# Minibinder edits against a periplasmic heavy metal sensor

The target was a periplasmic heavy metal sensor from Ignavibacteria.

Target sequence: MLHKNLLTILSVFMLLTSVLAQRHERMKPMQKMEELRKIKLIEILQMNEETSVKFFTRRYEHMKRIENLNQTGKEKMDQIDELLTGQKENSDQVLKKAIDEYLQIQENIMRERQNFLKSATEILTIEQMGKLVVFEEKFRNEVSGLLFRERFKKQRDN

Starting minibinder: MRSTREIVRLMIDFLRENMPQTDQVREVIEFLAELADDDDVEGLNPDGIRNLVSLFLGDISEEMDEYIARQ

Modelled complex:
Amino acid sequence: MLHKNLLTILSVFMLLTSVLAQRHERMKPMQKMEELRKIKLIEILQMNEETSVKFFTRRYEHMKRIENLNQTGKEKMDQIDELLTGQKENSDQVLKKAIDEYLQIQENIMRERQNFLKSATEILTIEQMGKLVVFEEKFRNEVSGLLFRERFKKQRDN
Amino acid sequence: MRSTREIVRLMIDFLRENMPQTDQVREVIEFLAELADDDDVEGLNPDGIRNLVSLFLGDISEEMDEYIARQ
């Protein structure tokens, strides 16, 4: 009796860990990329240990808030899509409200980015802030060009 | 032509053969190894991967491209 229940629990646990392991494996390059990003920031900003702890703590909290805002933005975009594809009852008033909510999330993302940079000015020099802004913009540009979508777009326009 | 996976593997070979094996270089090699093992690597633009490597390690794109072309 007890051994049968234990085998059932182990089987469910093994199935759950397999699903989680598969998701973890697919995220490995992104985790490594974030580690490289942190390493490069340490190199170019030349922060002492105390400043680094403060900066990366604030950056981690900022990135969590951005992730949450992006998730909410995706949910709002999905709601707009459902209205447009007839999966929900629709009217111009309902659609306008959904669009306004999405636009508010975009404003909140911009405000959060500004708040993080303002917070960073309390612990970084102006030169360090310049290096931060330039590196992060270059990084975003290279990541956005990583998908073959840009290649297909250029090919179609020619 | 060469697949993205093949190009990434050649980038790893270049870094192992032509760069000092600093902690930074080893971490970039690990990143590239994770990409090469990713099922979705063929959806990535190898030019973008090269540019990321150069952003992390400095201006090595020309030497790396020449190495890959000779293989």
């Amino acid at each position: 009796m007890l051994h049968k229940n234990l085998l059932t629990i182990l089987s469910v646990f093994m199935l759950l860990t397999s699903v989680l392991a598969q998701r973890h494996e697919r995220m490995k390059p992104m985790q490594k990329m974030e580690e490289l990003r942190k390493i490069k920031l340490i190199e170019i900003l030349q922060m002492n240990e105390e400043t680094s702890v403060k900066f990366f703590t604030r950056r981690y909290e900022h990135m969590k808030r951005i992730e949450n805002l992006n998730q909410t933005g995706k949910e709002k975009m999905d709601q707009i899509d459902e209205l447009l594809t007839g999966q929900k009852e629709n009217s111009d008033q309902v659609l306008k409200k959904a669009i306004d909510e999405y636009l508010q999330i975009q404003e909140n993302i911009m405000r959060e980015r500004q708040n993080f940079l303002k917070s960073a000015t309390e612990i970084l020099t102006i030169e360090q802030m310049g290096k931060l802004v330039v590196f992060e913009e270059k990084f975003r540009n290279e990541v956005s060009g990583l998908l073959f979508r840009e290649r297909f777009k250029k090919q179609r326009d020619n | 032509m060469r697949s993205t996976r093949e190009i990434v593997r050649l980038m790893i070979d270049f870094l192992r053969e032509n760069m000092p094996q600093t902690d930074q270089v080893r971490e970039v090699i690990e990143f590239l190894a994770e990409l090469a093992d990713d099922d979705d690597v063929e959806g990535l633009n190898p030019d973008g991967i090269r540019n990321l490597v150069s952003l992390f390690l400095g201006d090595i794109s020309e030497e790396m491209d020449e190495y890959i072309a000779r293989q």

Every structure and every change in binding described here was computed, not measured.

## Methionine in place of Gln24

Methionine in place of Gln24, in the binder's second helix, was predicted to strengthen binding. The glutamine had hydrogen-bonded to the target's Glu43, whereas methionine lay against Ile39 and Lys40. Burying a flexible, nonpolar side chain was probably worth more than the polar bond. This mutant replaced the starting design as the reference, the best design so far and the basis for further edits.

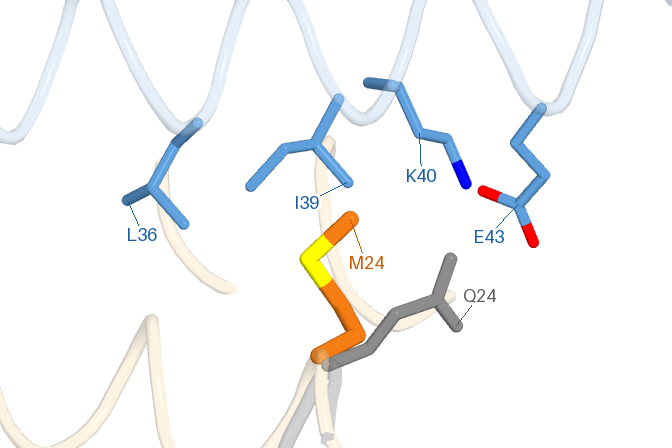
Methionine (orange) in place of Gln24 (gray), with the target's Leu36, Ile39, Lys40 and Glu43 in blue. In every panel, a dashed line is a polar contact in that particular model; the description keeps to bonds found in a majority of the models.

## Lysine in place of Glu30, glutamine in place of Asn51

With lysine in place of Glu30 and glutamine in place of Asn51, predicted affinity was lower than the reference's. The lysine turned a salt bridge with the target's Lys32 into a meeting of positive charges, while position 51 still touched the target's Glu142. Repulsion was the likelier cause, though the edits were not separated.

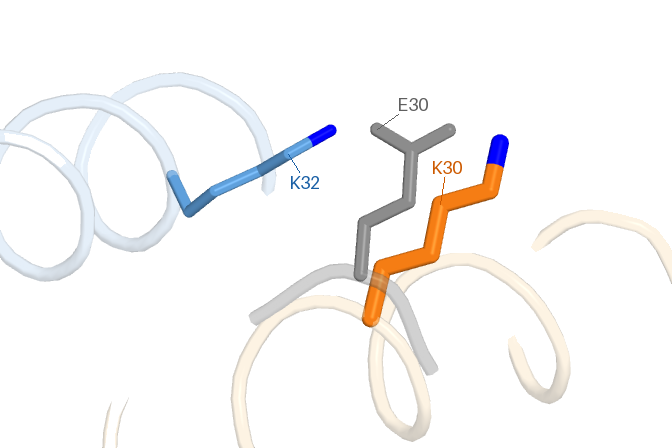
Lysine in place of Glu30, beside the target's Lys32.

## Asparagine in place of Glu27

Asparagine in place of Glu27 left predicted affinity about the same. A hydrogen bond replaced the salt bridge to the target's Lys32, and packing against Lys32 and Ile39 persisted, so the charge seemed dispensable. The reference stayed unchanged.

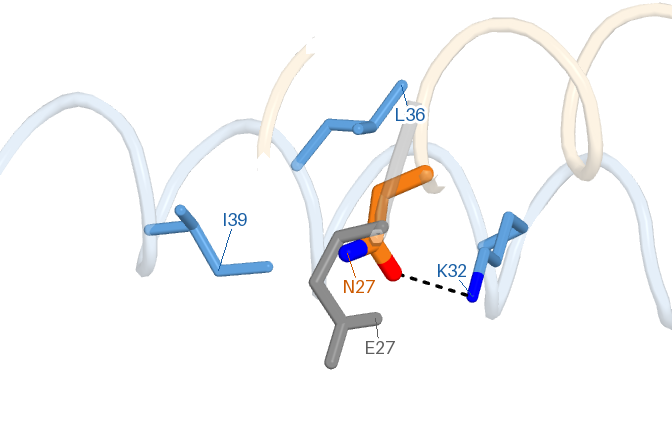
Asparagine in place of Glu27, with the target's Lys32, Leu36 and Ile39.

## Lysine in place of Leu52

Lysine in place of Leu52, in the binder's third helix, was predicted to weaken binding severely, and the mutant could not be placed reliably. Leucine had sat among the target's Met33, Phe139, Glu142 and Leu146. Burying a charge in such largely nonpolar surroundings was probably too costly.

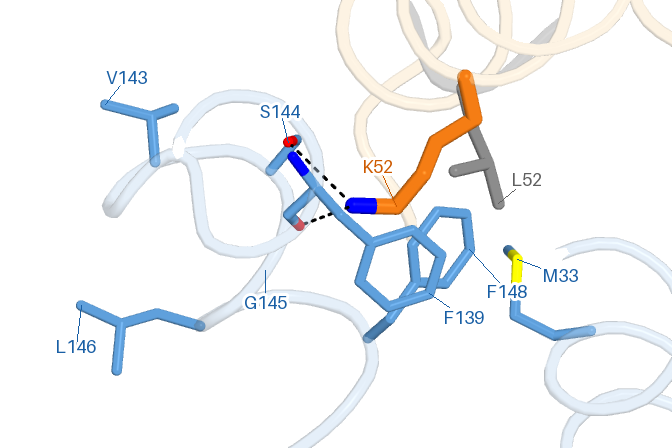
Lysine in place of Leu52, with target residues including Met33, Phe139 and Leu146.

## Arginine in place of Phe56

The mutant with arginine in place of Phe56 was expected to be a far weaker binder, and its position on the target was uncertain. The ring had rested against the target's Leu36, Arg37, Lys40, Phe135 and Phe139. Arginine presumably suited neither the nonpolar side chains nor the positive ones.

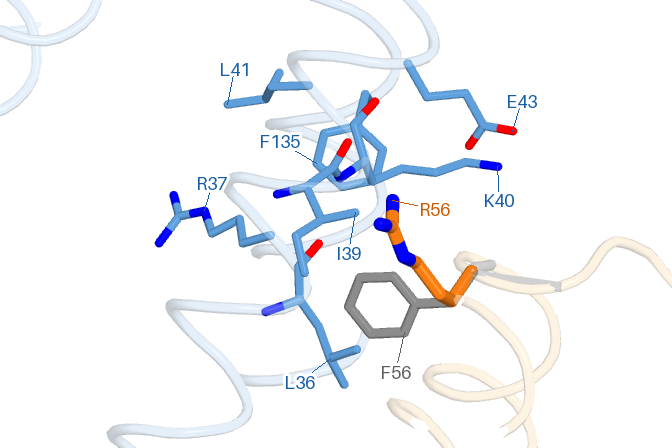
Arginine in place of Phe56, laid onto the reference's pose near the target's Leu36, Arg37, Lys40 and Phe135.

## Asparagine in place of Glu27, phenylalanine in place of Leu52

Asparagine in place of Glu27 together with phenylalanine in place of Leu52 was predicted to strengthen binding. The binder shifted, and Asn27 left the target's Lys32 and Ile39 for Leu36. Phe52 kept the target's Met33 and Phe139 as neighbors and exchanged Glu142 and Leu146 for Leu36 and Val143.

Since the asparagine alone had made little difference, the gain probably came from the larger ring filling this nonpolar site. Both edits were carried forward in the new reference.

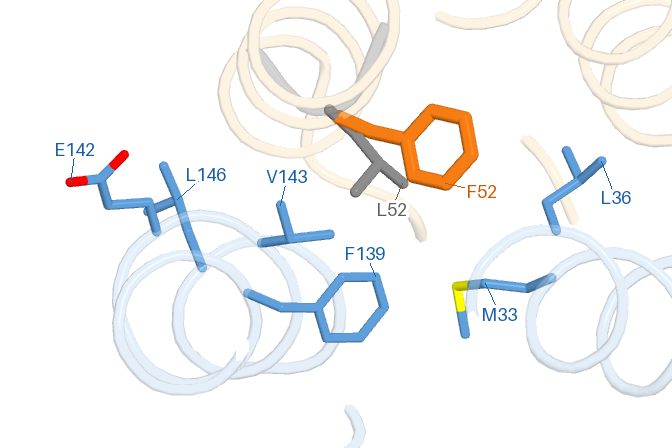
Phenylalanine in place of Leu52, with the target's Met33, Leu36, Phe139 and Val143.

## Arginine in place of Asn51

Predicted affinity was lower with arginine in place of Asn51. Arginine formed a salt bridge with the target's Glu142 but gave up asparagine's hydrogen bond to that residue's backbone. A charge pair on a long, mobile side chain may have been a poor exchange for the short link.

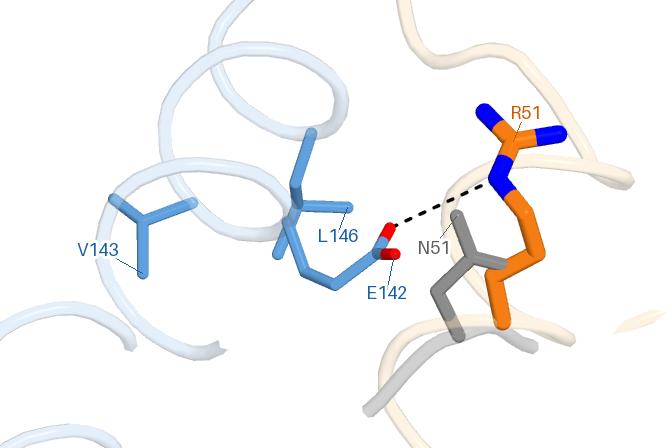
Arginine in place of Asn51, with the target's Glu142, Val143 and Leu146.

## Isoleucine in place of Gly48, valine in place of Asn51

Combining isoleucine in place of Gly48 with valine in place of Asn51 was predicted to weaken binding greatly. Isoleucine packed against the target's Leu146 and Leu147, which glycine had only grazed. However, valine could not keep the hydrogen bond to the target's Glu142, and the binder's Phe52 lost contact with Phe139. Crowding, the missing bond or both could have been responsible.

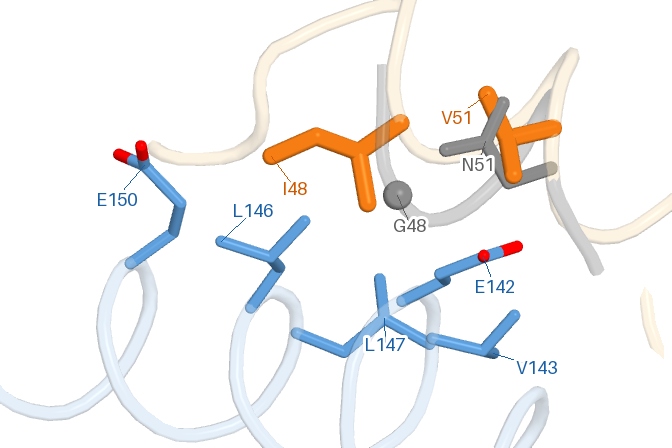
Isoleucine in place of Gly48 and valine in place of Asn51, near the target's Glu142, Leu146 and Leu147.

## Methionine in place of Asp38

Methionine in place of Asp38, in a binder loop, had little effect on predicted affinity. It reached the target's Pro29, which aspartate had hardly touched. The binder also shifted, and its Leu44 left the target's Leu147 and Phe148, so gains and losses may have canceled. The edit was not kept.

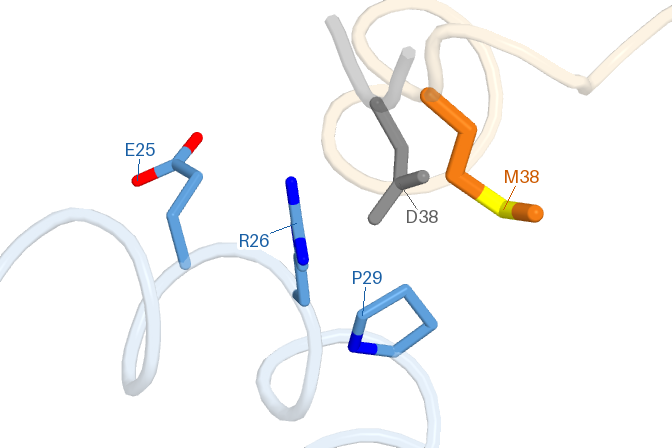
Methionine in place of Asp38, with the target's Glu25, Arg26 and Pro29.

## Tyrosine in place of Asp23, methionine in place of Asp38

The mutant with tyrosine in place of Asp23 and methionine in place of Asp38 was expected to bind about as well as the reference. Asp23 had lacked a steady partner, whereas tyrosine met the target's Ile39, and methionine again met Pro29. These peripheral contacts apparently added little, and neither edit was kept.

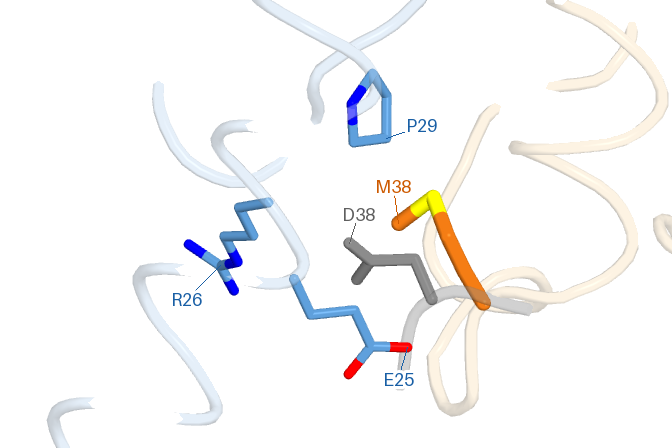
Methionine in place of Asp38 in this double mutant, near the target's Arg26 and Pro29.

## Valine in place of Leu55, alanine in place of Phe56

With valine in place of Leu55 and alanine in place of Phe56, predicted affinity was far lower, and no dependable binding arrangement emerged. Leu55 had covered the target's Phe135, Lys138 and Phe139, sharing both rings with Phe56. Shrinking the two binder side chains together probably removed much of the nonpolar core.

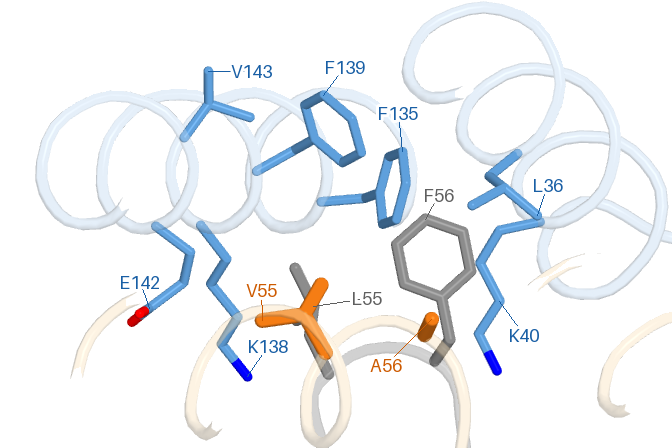
Valine in place of Leu55 and alanine in place of Phe56, with the target's Leu36, Phe135, Lys138 and Phe139.

## Leucine in place of Phe56

Leucine in place of Phe56 was predicted to weaken binding. It retained packing against the target's Leu36 and Lys40, and the backbone hydrogen bond to Lys40, but no longer reached Arg37, Phe135 or Phe139. Being nonpolar was apparently not enough without the ring's size and flat shape.

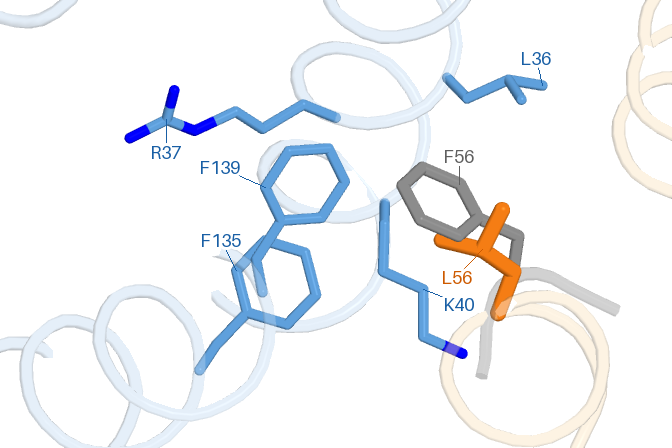
Leucine in place of Phe56, with the target's Leu36, Arg37, Lys40, Phe135 and Phe139.

## Serine in place of Leu55, tryptophan in place of Phe56

A much weaker binder was expected from serine in place of Leu55 plus tryptophan in place of Phe56. The binder shifted, and serine hydrogen-bonded to the target's Glu142 instead of covering Phe135, Lys138 and Phe139. Tryptophan kept most of phenylalanine's neighbors but lost the target's Arg37 and the backbone bond to Lys40. This pair could not show each edit's share of the loss.

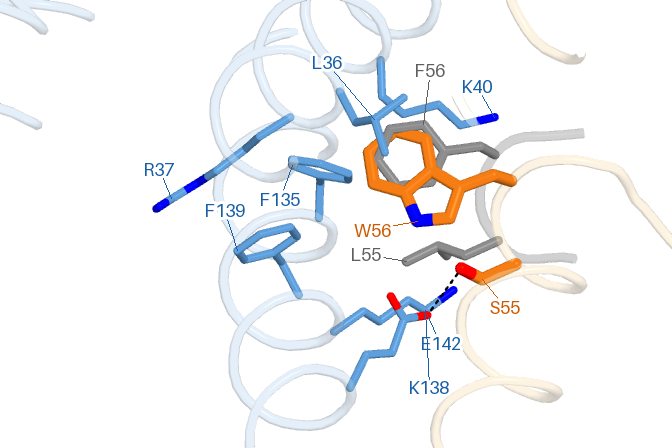
Serine in place of Leu55 and tryptophan in place of Phe56, near the target's Lys40, Phe135, Phe139 and Glu142.

## Tryptophan in place of Phe52, tyrosine in place of Leu55

Tryptophan in place of Phe52 with tyrosine in place of Leu55 was predicted to weaken binding sharply, leaving no trustworthy model of the complex. Both original side chains had pressed against the target's Phe139, and enlarging them together may have overfilled the space around it.

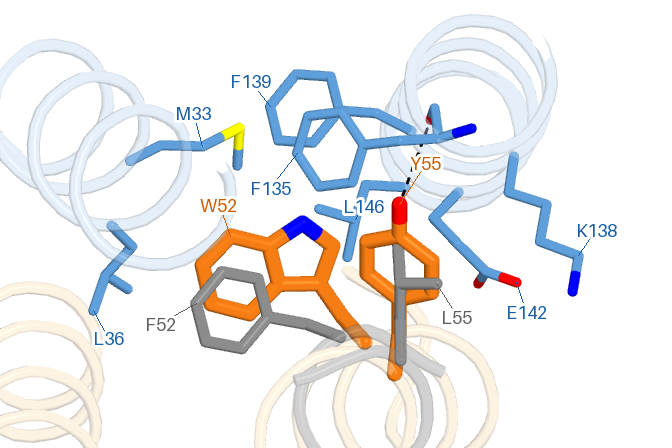
Tryptophan in place of Phe52 and tyrosine in place of Leu55, with the target's Met33, Leu36, Phe135 and Phe139.

## Histidine in place of Phe52

Predicted affinity was much lower with histidine in place of Phe52, and the binder's placement became uncertain. Phenylalanine's partners on the target, Met33, Leu36, Phe139 and Val143, were all nonpolar. Histidine is also aromatic, but its ring nitrogens probably lacked hydrogen-bonding partners there.

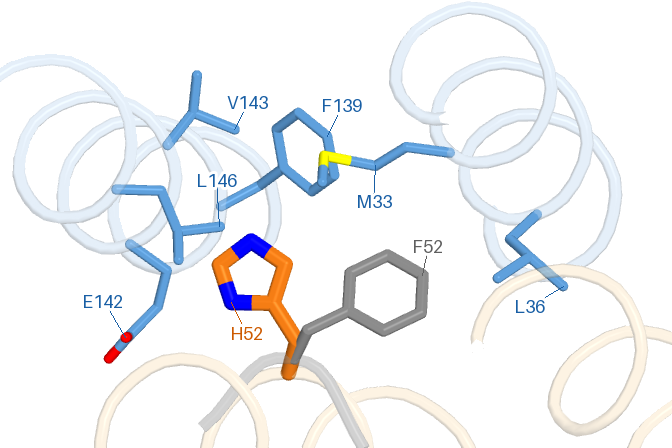
Histidine in place of Phe52, with the target's Met33, Leu36, Phe139 and Val143.

## Valine in place of Phe52 and of Phe56

Valine in place of both Phe52 and Phe56 was predicted to weaken binding. In a shifted pose, Val52 packed only against the target's Phe139, and Val56 kept just the backbone hydrogen bond to Lys40. The short side chains likely left both sites underfilled. The contacts did not explain why the loss was milder than for some other core edits.

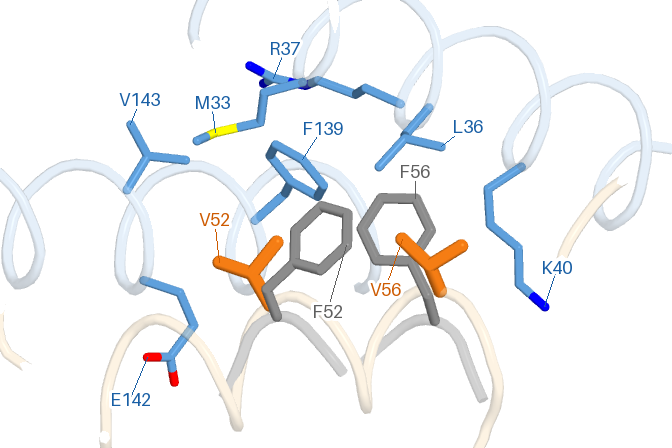
Valine in place of Phe52 and Phe56, with the target's Met33, Leu36, Lys40 and Phe139.

## Isoleucine in place of Glu34

Isoleucine in place of Glu34, in the binder's second helix, left predicted affinity essentially unchanged. Glutamate had leaned on the target's Lys28 and Lys32, while isoleucine touched Met27, Pro29 and Lys32. The binder moved and its Leu44 lost the target's Leu147 and Phe148, perhaps offsetting any benefit. The edit was not adopted.

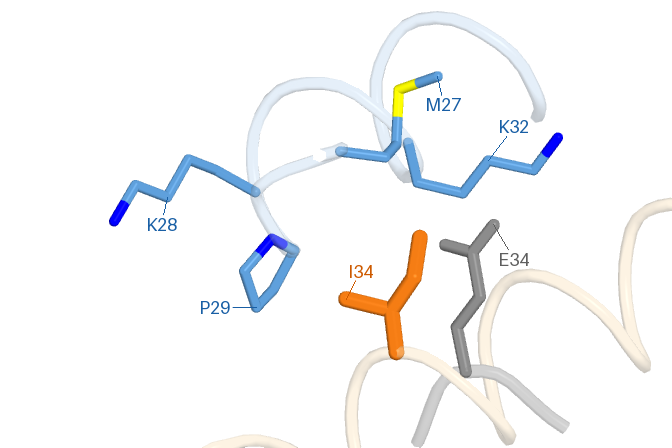
Isoleucine in place of Glu34, with the target's Met27, Lys28, Pro29 and Lys32.

## Serine in place of Leu55

With serine in place of Leu55 alone, the mutant was expected to be a far weaker binder. The pose shifted, and serine touched only the target's Glu142, abandoning Phe135, Lys138 and Phe139. Losing leucine's nonpolar cover was the likely cause, and this edit could by itself account for the earlier large loss alongside tryptophan.

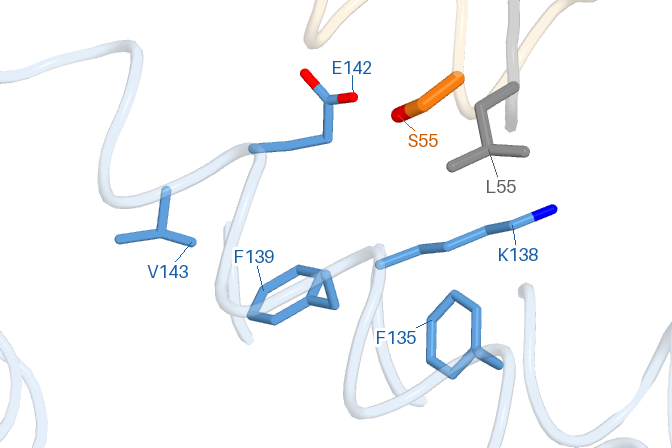
Serine in place of Leu55, with the target's Phe135, Lys138, Phe139 and Glu142.

## The final design

The best design overall carried methionine in place of Gln24, asparagine in place of Glu27 and phenylalanine in place of Leu52. Its interface was modelled with confidence, and its predicted affinity was far higher than the starting design's.

Final sequence: MRSTREIVRLMIDFLRENMPQTDMVRNVIEFLAELADDDDVEGLNPDGIRNFVSLFLGDISEEMDEYIARQ

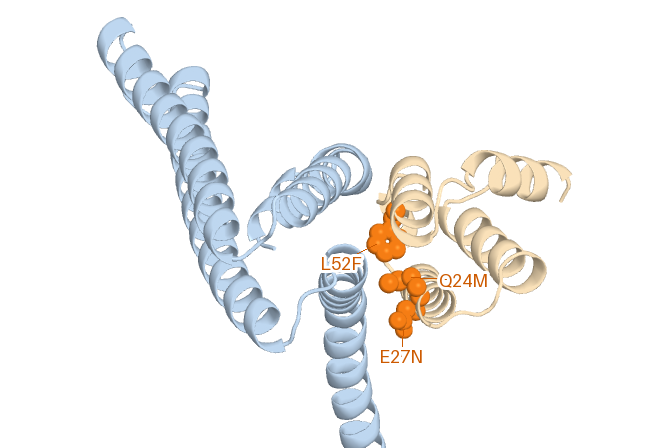
The final complex, with the target pale blue, the binder pale orange and the changed side chains as orange spheres.

## What the predictions favored

The predictions favored a nonpolar core on the binder's third helix: phenylalanine at 52 against the target's Met33, Leu36, Phe139 and Val143, leucine at 55 over Phe135 and Phe139, and phenylalanine at 56 reaching from Leu36 and Lys40 to both rings. Beside this core they preferred asparagine at 51, bonded to the backbone of the target's Glu142.

On the binder's second helix, they favored methionine at 24 against the target's Ile39 and Lys40 and, less certainly, glutamate at 30 opposite Lys32. Position 27 accepted glutamate or asparagine. The binder's Phe31 and Leu35 packed around the target's Pro29 but were never varied.

Extra nonpolar contacts from binder positions 23, 34 and 38 brought no predicted gain. The edits to avoid were charged, polar or smaller side chains in the core and, on evidence from paired edits only, bulk at 48 or rings larger than phenylalanine at the core positions.